# Designing an antibody Fv against a VapC family toxin

The target, a type II toxin-antitoxin system VapC family toxin from Nevskiaceae: MSVRYLLDTHVAVWAAVGDPRLKKGTRKRLLDPANTLFLSAVSLQEIAIKFAQPNRGDPLPFSATEALRIFTEMGCAFVDIRPVHAAGVEDLPALHADPFDRLLLAQARCEGLTLLTADTKLLAYGHGVIAA

The starting Fv, with each chain numbered sequentially: VH: EVKLHQSGAELVNPGASVKISCKAPGYPLDKLIIEWVKQRPGHGLEWIGEILLLLGKTNYNEKFKDKATFTADTSSNTAYMQLSSLTSDDSAVYYCAKYKLSYWGQGTTVTVSS VL: DIELTQSPSSMYASLGERVTITCKASQDVGKILNWFQQKPGKSPKTLIYHTDYLIDGVPSRFSGSGSGQDYSLIISSLEFEDMGIYYCLQSSKHPYTFGGGTKLELK

The predicted pose of the binder on its target:
Amino acid sequence: MSVRYLLDTHVAVWAAVGDPRLKKGTRKRLLDPANTLFLSAVSLQEIAIKFAQPNRGDPLPFSATEALRIFTEMGCAFVDIRPVHAAGVEDLPALHADPFDRLLLAQARCEGLTLLTADTKLLAYGHGVIAA
Amino acid sequence: EVKLHQSGAELVNPGASVKISCKAPGYPLDKLIIEWVKQRPGHGLEWIGEILLLLGKTNYNEKFKDKATFTADTSSNTAYMQLSSLTSDDSAVYYCAKYKLSYWGQGTTVTVSS
Amino acid sequence: DIELTQSPSSMYASLGERVTITCKASQDVGKILNWFQQKPGKSPKTLIYHTDYLIDGVPSRFSGSGSGQDYSLIISSLEFEDMGIYYCLQSSKHPYTFGGGTKLELK
């Protein structure tokens, strides 16, 4: 069975650096050539913001420009931010999630992608969201 | 689980160079950061640096910047560390590690003869 | 460089005992503090990642806690196989640095 995954930002970064928080089963899904991996332009923006904050713990080892190259070489397809994605955020129940995560979920639903996340607040949305 | 396999022990002359290999069969190294660590009795453990294999981007501990050079061959899933201008202070066990220092190779003993 | 000070440097403990090993950092490491075990003649084995994340396959008797500059590794009930040297490692800032180790031996 092939699956079209949209990676949340943390999962994407963990995969790129081999973070041990990425579960073994999830690594297998990401390496399976039957599955298609997607990364949102929103995640690149989030990486750019975090990279500019060097005093945060757990520093990112790459910039957003470097991330674009990394995820291209990992075989990820990119999802642009479209007006229907941004508008689609209003259809999400008022669960407490940050704006980046809400937009990712809206994109996944609009594009028929399965959102792969370790965030329990995103998992609470249920439909189209799978634990990483 | 993918295991890291390092090249065997080296006995070398002062002033020479040595190249240590670190191979991860069955898992693409090009999707990992490989860390390198030195262990010497009486001096504890020292982080030498790391390489992000997809980009060839390196970060060296300043102490080892002129001593160690990291490379990789992704077609063979092998990372390398070359140590140059060897002295007796370089005699140690050297480790590679993946998954942010959570899985370690078996170590490579380097002995610099006098 | 961030210095990590482990306490104690060595200790003896009995099977079934609760063991606590501490690691104090010279500055705040934001919970980016790891623990590993090394047995004689063996490579290190990581137990805890980022303060309290237990690495897959590590027994549940191991746990970690802490924040800021002060961190602890806890073994809830010591087993024979837990003998060895324990190290903390900060990976919050380059260069990454290690504690001096704690040697754990059976009484």

All structures and effects on binding here are computed, not measured, and reflect how a structure prediction model judges the interface.

## Heavy P28I and K31T, light Y53L

What do these swaps in CDR-H1 and CDR-L2 do?

Prediction: The design is far inferior by the score, with no reliable pose. Heavy Lys31 had packed against target Met74, and light Tyr53 against target Arg21. Shorter side chains may not reach those partners.

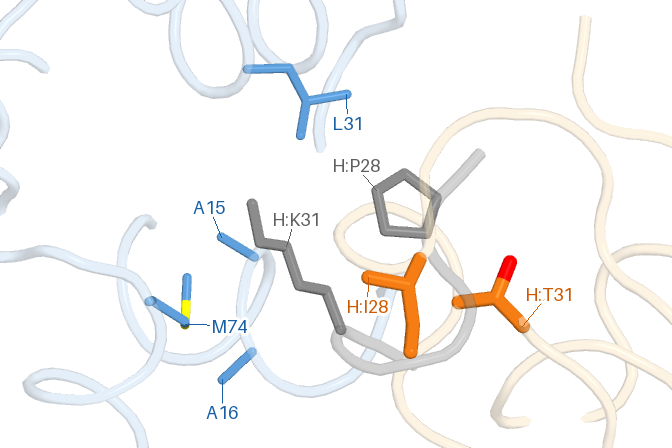
Heavy K31T and P28I near target Leu31 and Met74, with old side chains gray, new ones orange and the target blue. These views use one predicted model apiece and draw its polar contacts as dashes; the text counts only contacts that most of the models share.

## Heavy Y27F and Y99R

Can two tyrosines be exchanged?

Prediction: The effect is strongly negative, and the model cannot place the binder confidently. Heavy Tyr27 had rested on target Leu31, and heavy Tyr99 on target Gly18 and Arg27. Putting arginine beside arginine may bring repulsion.

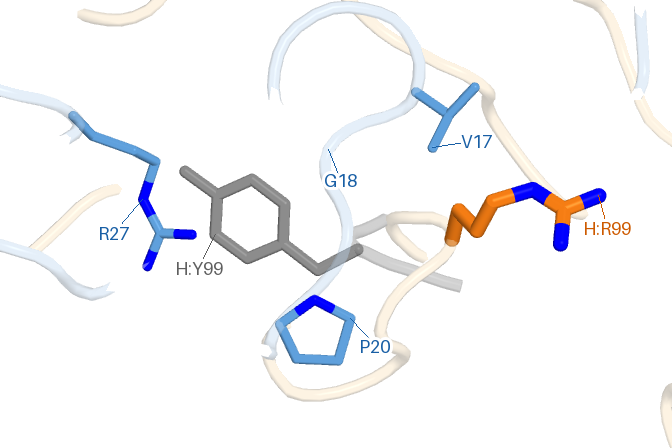
Heavy Y99R with target Gly18 and Arg27.

## Heavy L52D, L54M and S102V

How do swaps in CDR-H2 and CDR-H3 fare together?

Prediction: They are far inferior by the score, leaving the pose uncertain. Heavy Leu54 had packed on target Ile70 and Glu73, and heavy Ser102 on target Pro20. Heavy Leu52 had grazed target Ala16, Phe62 and Ile70, a greasy patch where aspartate is probably unwelcome.

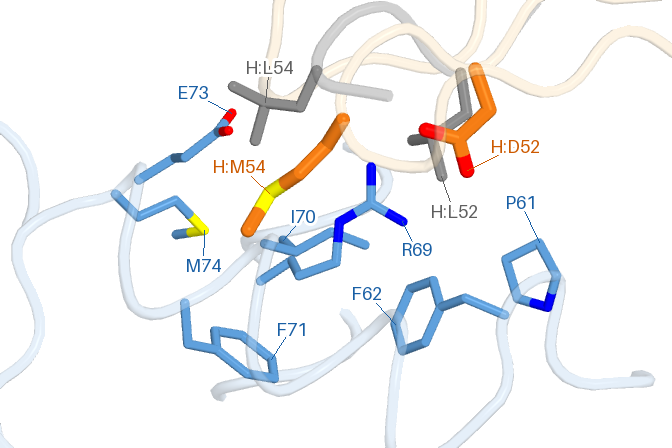
Heavy L54M and L52D near target Phe62, Ile70 and Glu73.

## Heavy S102Y, light G30Y and S92L

What if three small residues grow?

Prediction: The effect is positive, and this becomes the running best. The contacts do not explain why. The pose shifts, and none of the new side chains holds a steady contact. Heavy Ile33 also loses its packing on target Val17 and Pro61, and heavy Lys57 its hydrogen bond to the target Pro61 backbone.

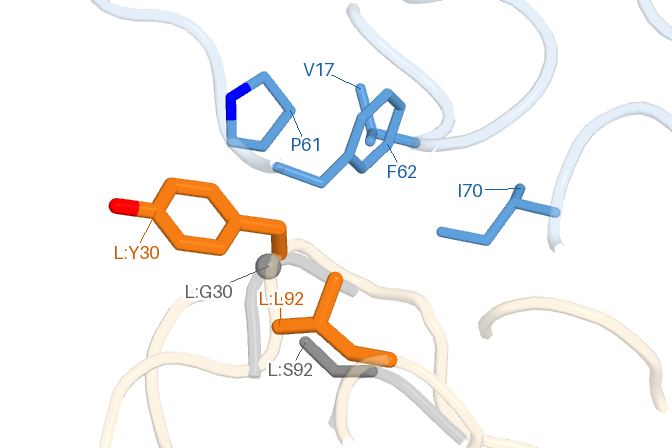
Light S92L and G30Y, with target Val17, Pro61, Phe62 and Ile70.

## Heavy I33Q, light K31F and D52Q

Do these swaps across three loops matter?

Prediction: Their effect is strongly negative, and no dependable pose emerges. None of the original residues was steadily touching the target, so lost contacts offer no explanation.

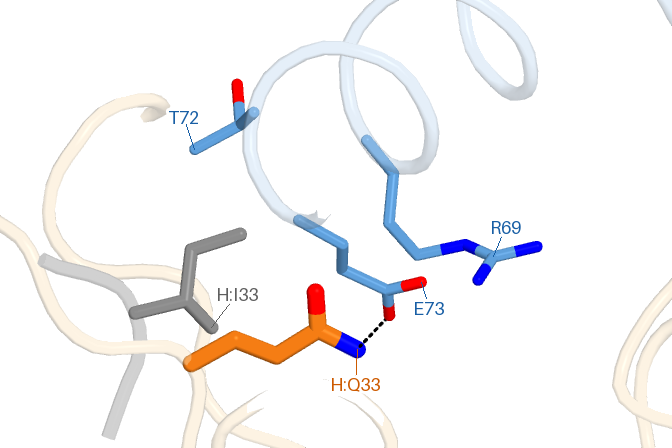
Heavy I33Q with target Arg69, Thr72 and Glu73.

## Heavy L53M and K57R

What comes of two conservative swaps in CDR-H2?

Prediction: The design is superior by the score and takes over as the running best. Heavy Lys57 had no steady contact, whereas heavy Arg57 forms a salt bridge with target Glu66 and hydrogen-bonds to the target Pro61 backbone. Its broad guanidinium group can serve both partners, the likeliest source of the gain. Heavy position 53 has no steady partner before or after.

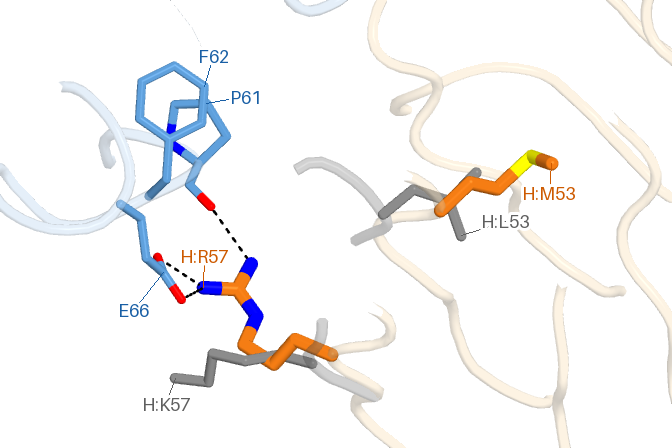
Heavy K57R and L53M with target Pro61, Phe62 and Glu66.

## Heavy I33F, light I32N

What if one isoleucine turns aromatic and another polar?

Prediction: The effect is negative. Heavy Phe33 packs on target Val17 and Pro61, which isoleucine only brushed. Light Asn32 trades packing on target Asp58 for a hydrogen bond to the target Gly57 backbone. The pose shifts, and added contacts alone do not make a better design.

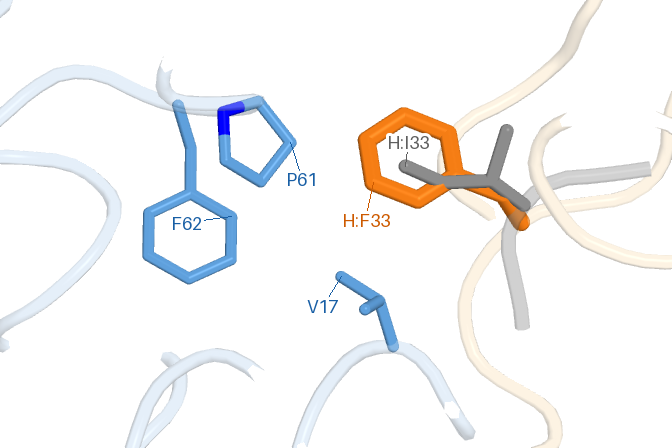
Heavy I33F with target Val17, Pro61 and Phe62.

## Heavy L29F and Y102K, light Y30P

Can one ring be added while two tyrosines go?

Prediction: This design is far inferior by the score and has no trustworthy pose. In the running best, heavy Leu29 meets target Leu31, and light Tyr30 meets target Gly57. Heavy Tyr102 now covers target Gly18 and Pro20 and hydrogen-bonds to the former's backbone. Losing the tyrosines may be the cost.

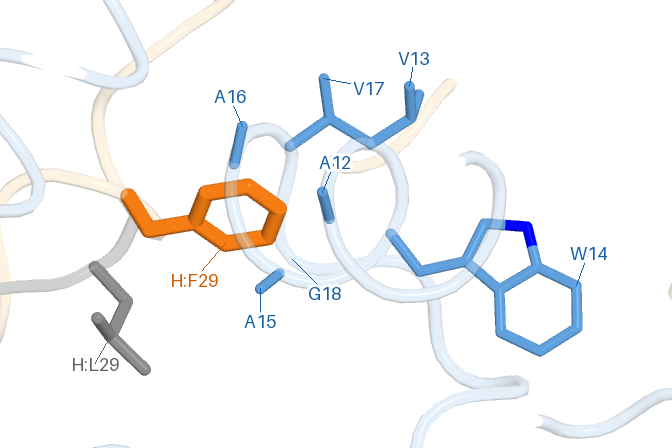
Heavy L29F near target Ala15, Ala16 and Val17.

## Heavy I33L, light H50N and K93E

How do an isomer, an amide and a charge reversal combine?

Prediction: The effect is strongly negative. In a shifted pose, heavy Leu33 packs on target Val17 but no longer brushes target Pro61. Light Asn50 skims target Arg21 and Asp58, as histidine did, and light Glu93 grazes target Asn55. These small differences hardly explain the drop.

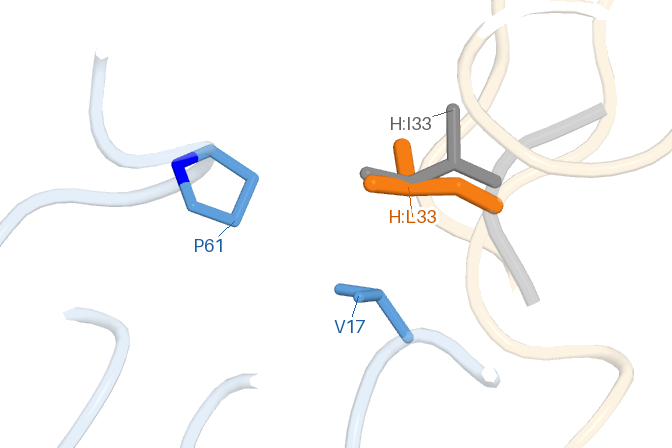
Heavy I33L with target Val17 and Pro61.

## Heavy R57Y, light L92E

What follows from removing a positive charge and adding a negative one?

Prediction: The result is far inferior by the score, with the placement unresolved. Tyrosine cannot reproduce heavy Arg57's salt bridge to target Glu66. Light Leu92 had skimmed target Gly57 and Pro59, so glutamate might sit unfavorably near target Asp58.

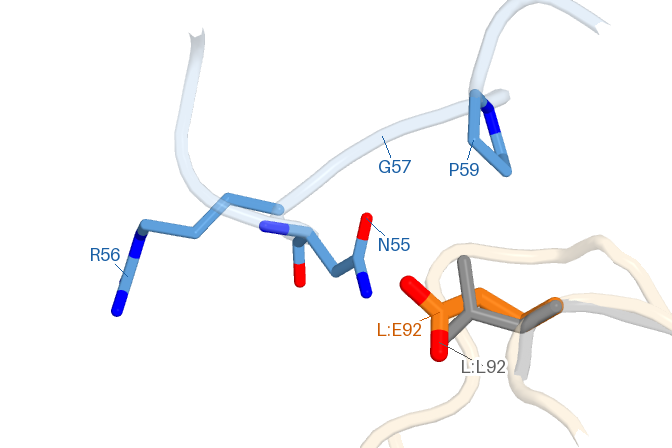
Light L92E near target Gly57 and Pro59.

## Heavy K100R, light Y49K and Y53P

Is the outcome different when these three positions change?

Prediction: A strongly negative effect follows, without a credible pose. Light Tyr49 and Tyr53 had covered target Pro20 and Arg21, hydrogen-bonding to target Asp19 and the target Pro20 backbone respectively. Their loss seems more disruptive than heavy K100R, which keeps the charge that pairs with target Asp58.

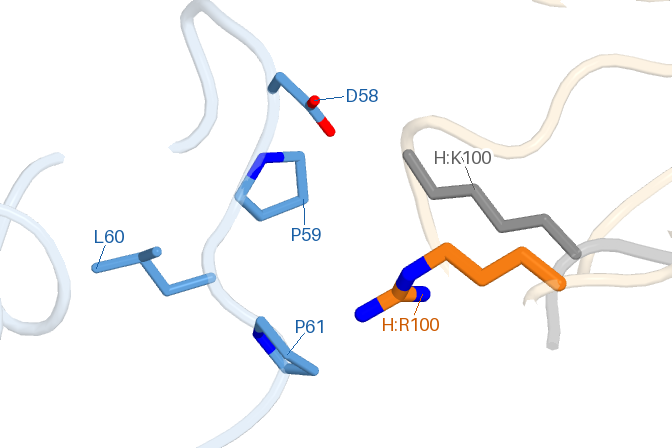
Heavy K100R near target Asp58.

## Heavy L29I and L52V, light Y49T

How do three beta-branched residues fare?

Prediction: By the score they are far inferior, and the pose is undetermined. Heavy Leu29 had touched target Leu31, and heavy Leu52 had grazed target Ile70. Threonine keeps a hydroxyl at light position 49 but probably lacks the reach to cover target Asp19 through Arg21.

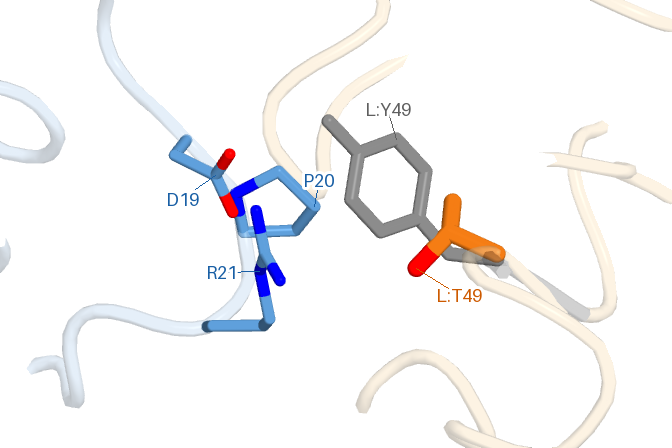
Light Y49T with target Asp19, Pro20 and Arg21.

## Heavy D30L and Y99M, light Y49N

What happens when an acid and two rings are replaced?

Prediction: The effect is strongly negative, with no convincing placement. Heavy Asp30 had only brushed the target, while heavy Tyr99 packed on target Val17 and Pro61. Like lysine and threonine, asparagine lacks light Tyr49's flat ring, which may be the shared problem.

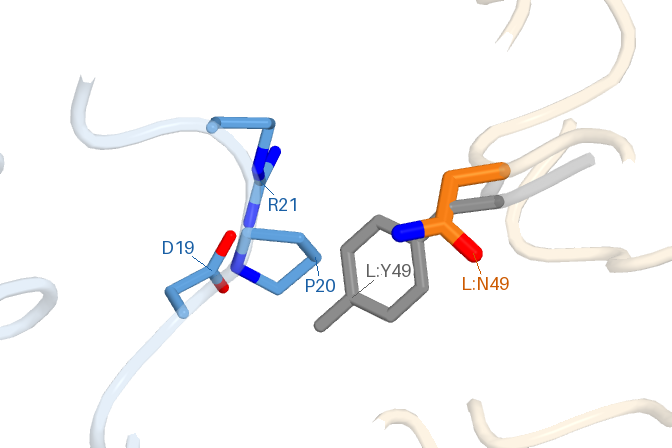
Light Y49N with target Asp19, Pro20 and Arg21.

## Heavy L52K and Y99F, light Y53F

Can two hydroxyls go while a lysine arrives?

Prediction: The design proves far inferior by the score and yields no firm pose. Phenylalanine cannot make light Tyr53's hydrogen bond to the target Pro20 backbone. Heavy Lys52 would also bring charge beside target Ile70, so the cause stays open.

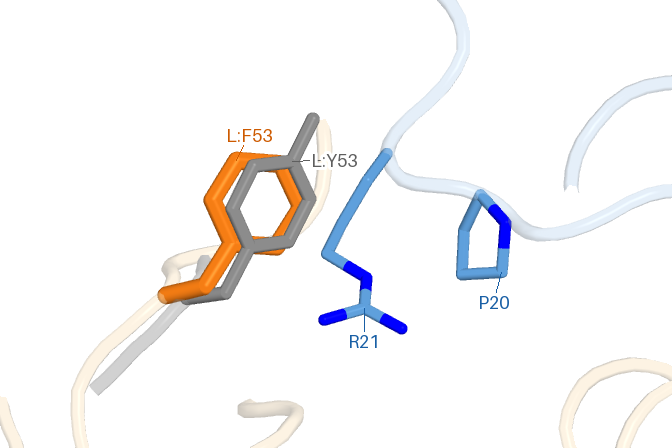
Light Y53F with target Pro20 and Arg21.

## Heavy P28I and L29F, light V29I

What do these hydrophobic swaps in CDR-H1 and CDR-L1 bring?

Prediction: The effect is positive, making this the running best. Where leucine touched target Leu31, heavy Phe29 packs on target Ala16, Glu73 and Met74, and its backbone hydrogen-bonds to target Arg27. Heavy Ile28 and light Ile29 make no steady contact. As the pose shifts, heavy Leu32 and Leu52 settle on target Ile70, and light His50 hydrogen-bonds to target Arg21. Both heavy swaps appeared earlier in far inferior designs, so their value probably depends on the surrounding sequence.

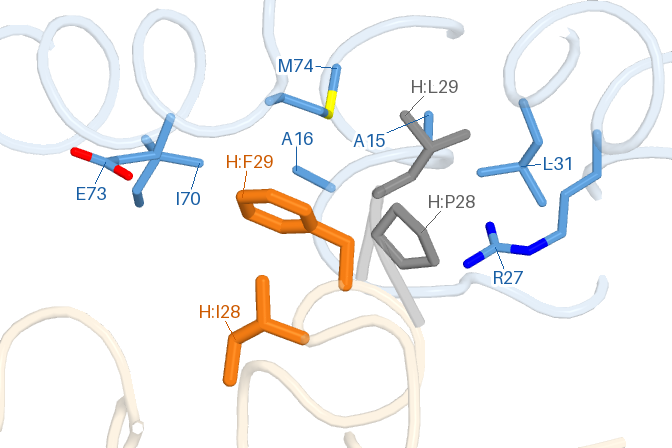
Heavy L29F and P28I near target Ala16, Arg27, Glu73 and Met74.

## What this target wants from a binder

The overall best carries heavy P28I, L29F, L53M, K57R and S102Y with light V29I, G30Y and S92L. It is far superior to the start by the score, with a confidently predicted interface.

Its sequence: VH: EVKLHQSGAELVNPGASVKISCKAPGYIFDKLIIEWVKQRPGHGLEWIGEILMLLGRTNYNEKFKDKATFTADTSSNTAYMQLSSLTSDDSAVYYCAKYKLYYWGQGTTVTVSS VL: DIELTQSPSSMYASLGERVTITCKASQDIYKILNWFQQKPGKSPKTLIYHTDYLIDGVPSRFSGSGSGQDYSLIISSLEFEDMGIYYCLQSLKHPYTFGGGTKLELK

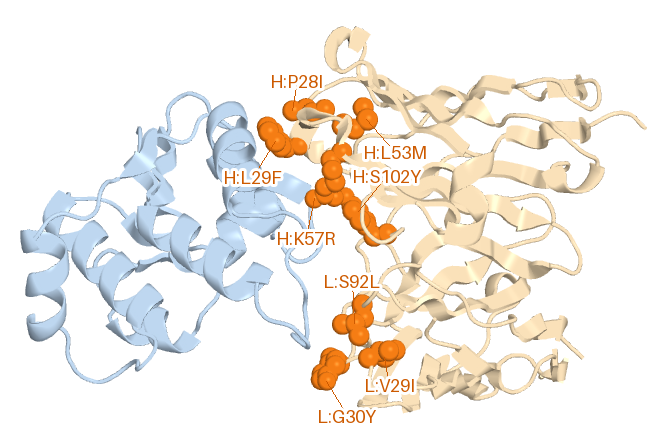
The final complex, with the target pale blue, the binder pale orange and changed side chains as orange spheres.

The predictions favor hydrophobic side chains against the target's helices: heavy Phe29 at target Ala16 and Met74, and heavy Leu32, Leu52, Leu54 and Leu55 around target Ile70. They favor tyrosines at light 49, light 53 and heavy 102, which combine packing and hydrogen bonds along target Gly18 through Arg21, and at heavy 99 against target Val17 and Pro61. Complementary charges complete the interface, with heavy Arg57, Lys100 and Asp30 meeting target Glu66, Asp58 and Arg27 respectively.

The predictions disfavor designs that replace those tyrosines, put charge at heavy 52, remove the positive charge at heavy 57 or change heavy Ile33. Every swap was tested alongside others, so each preference remains an inference.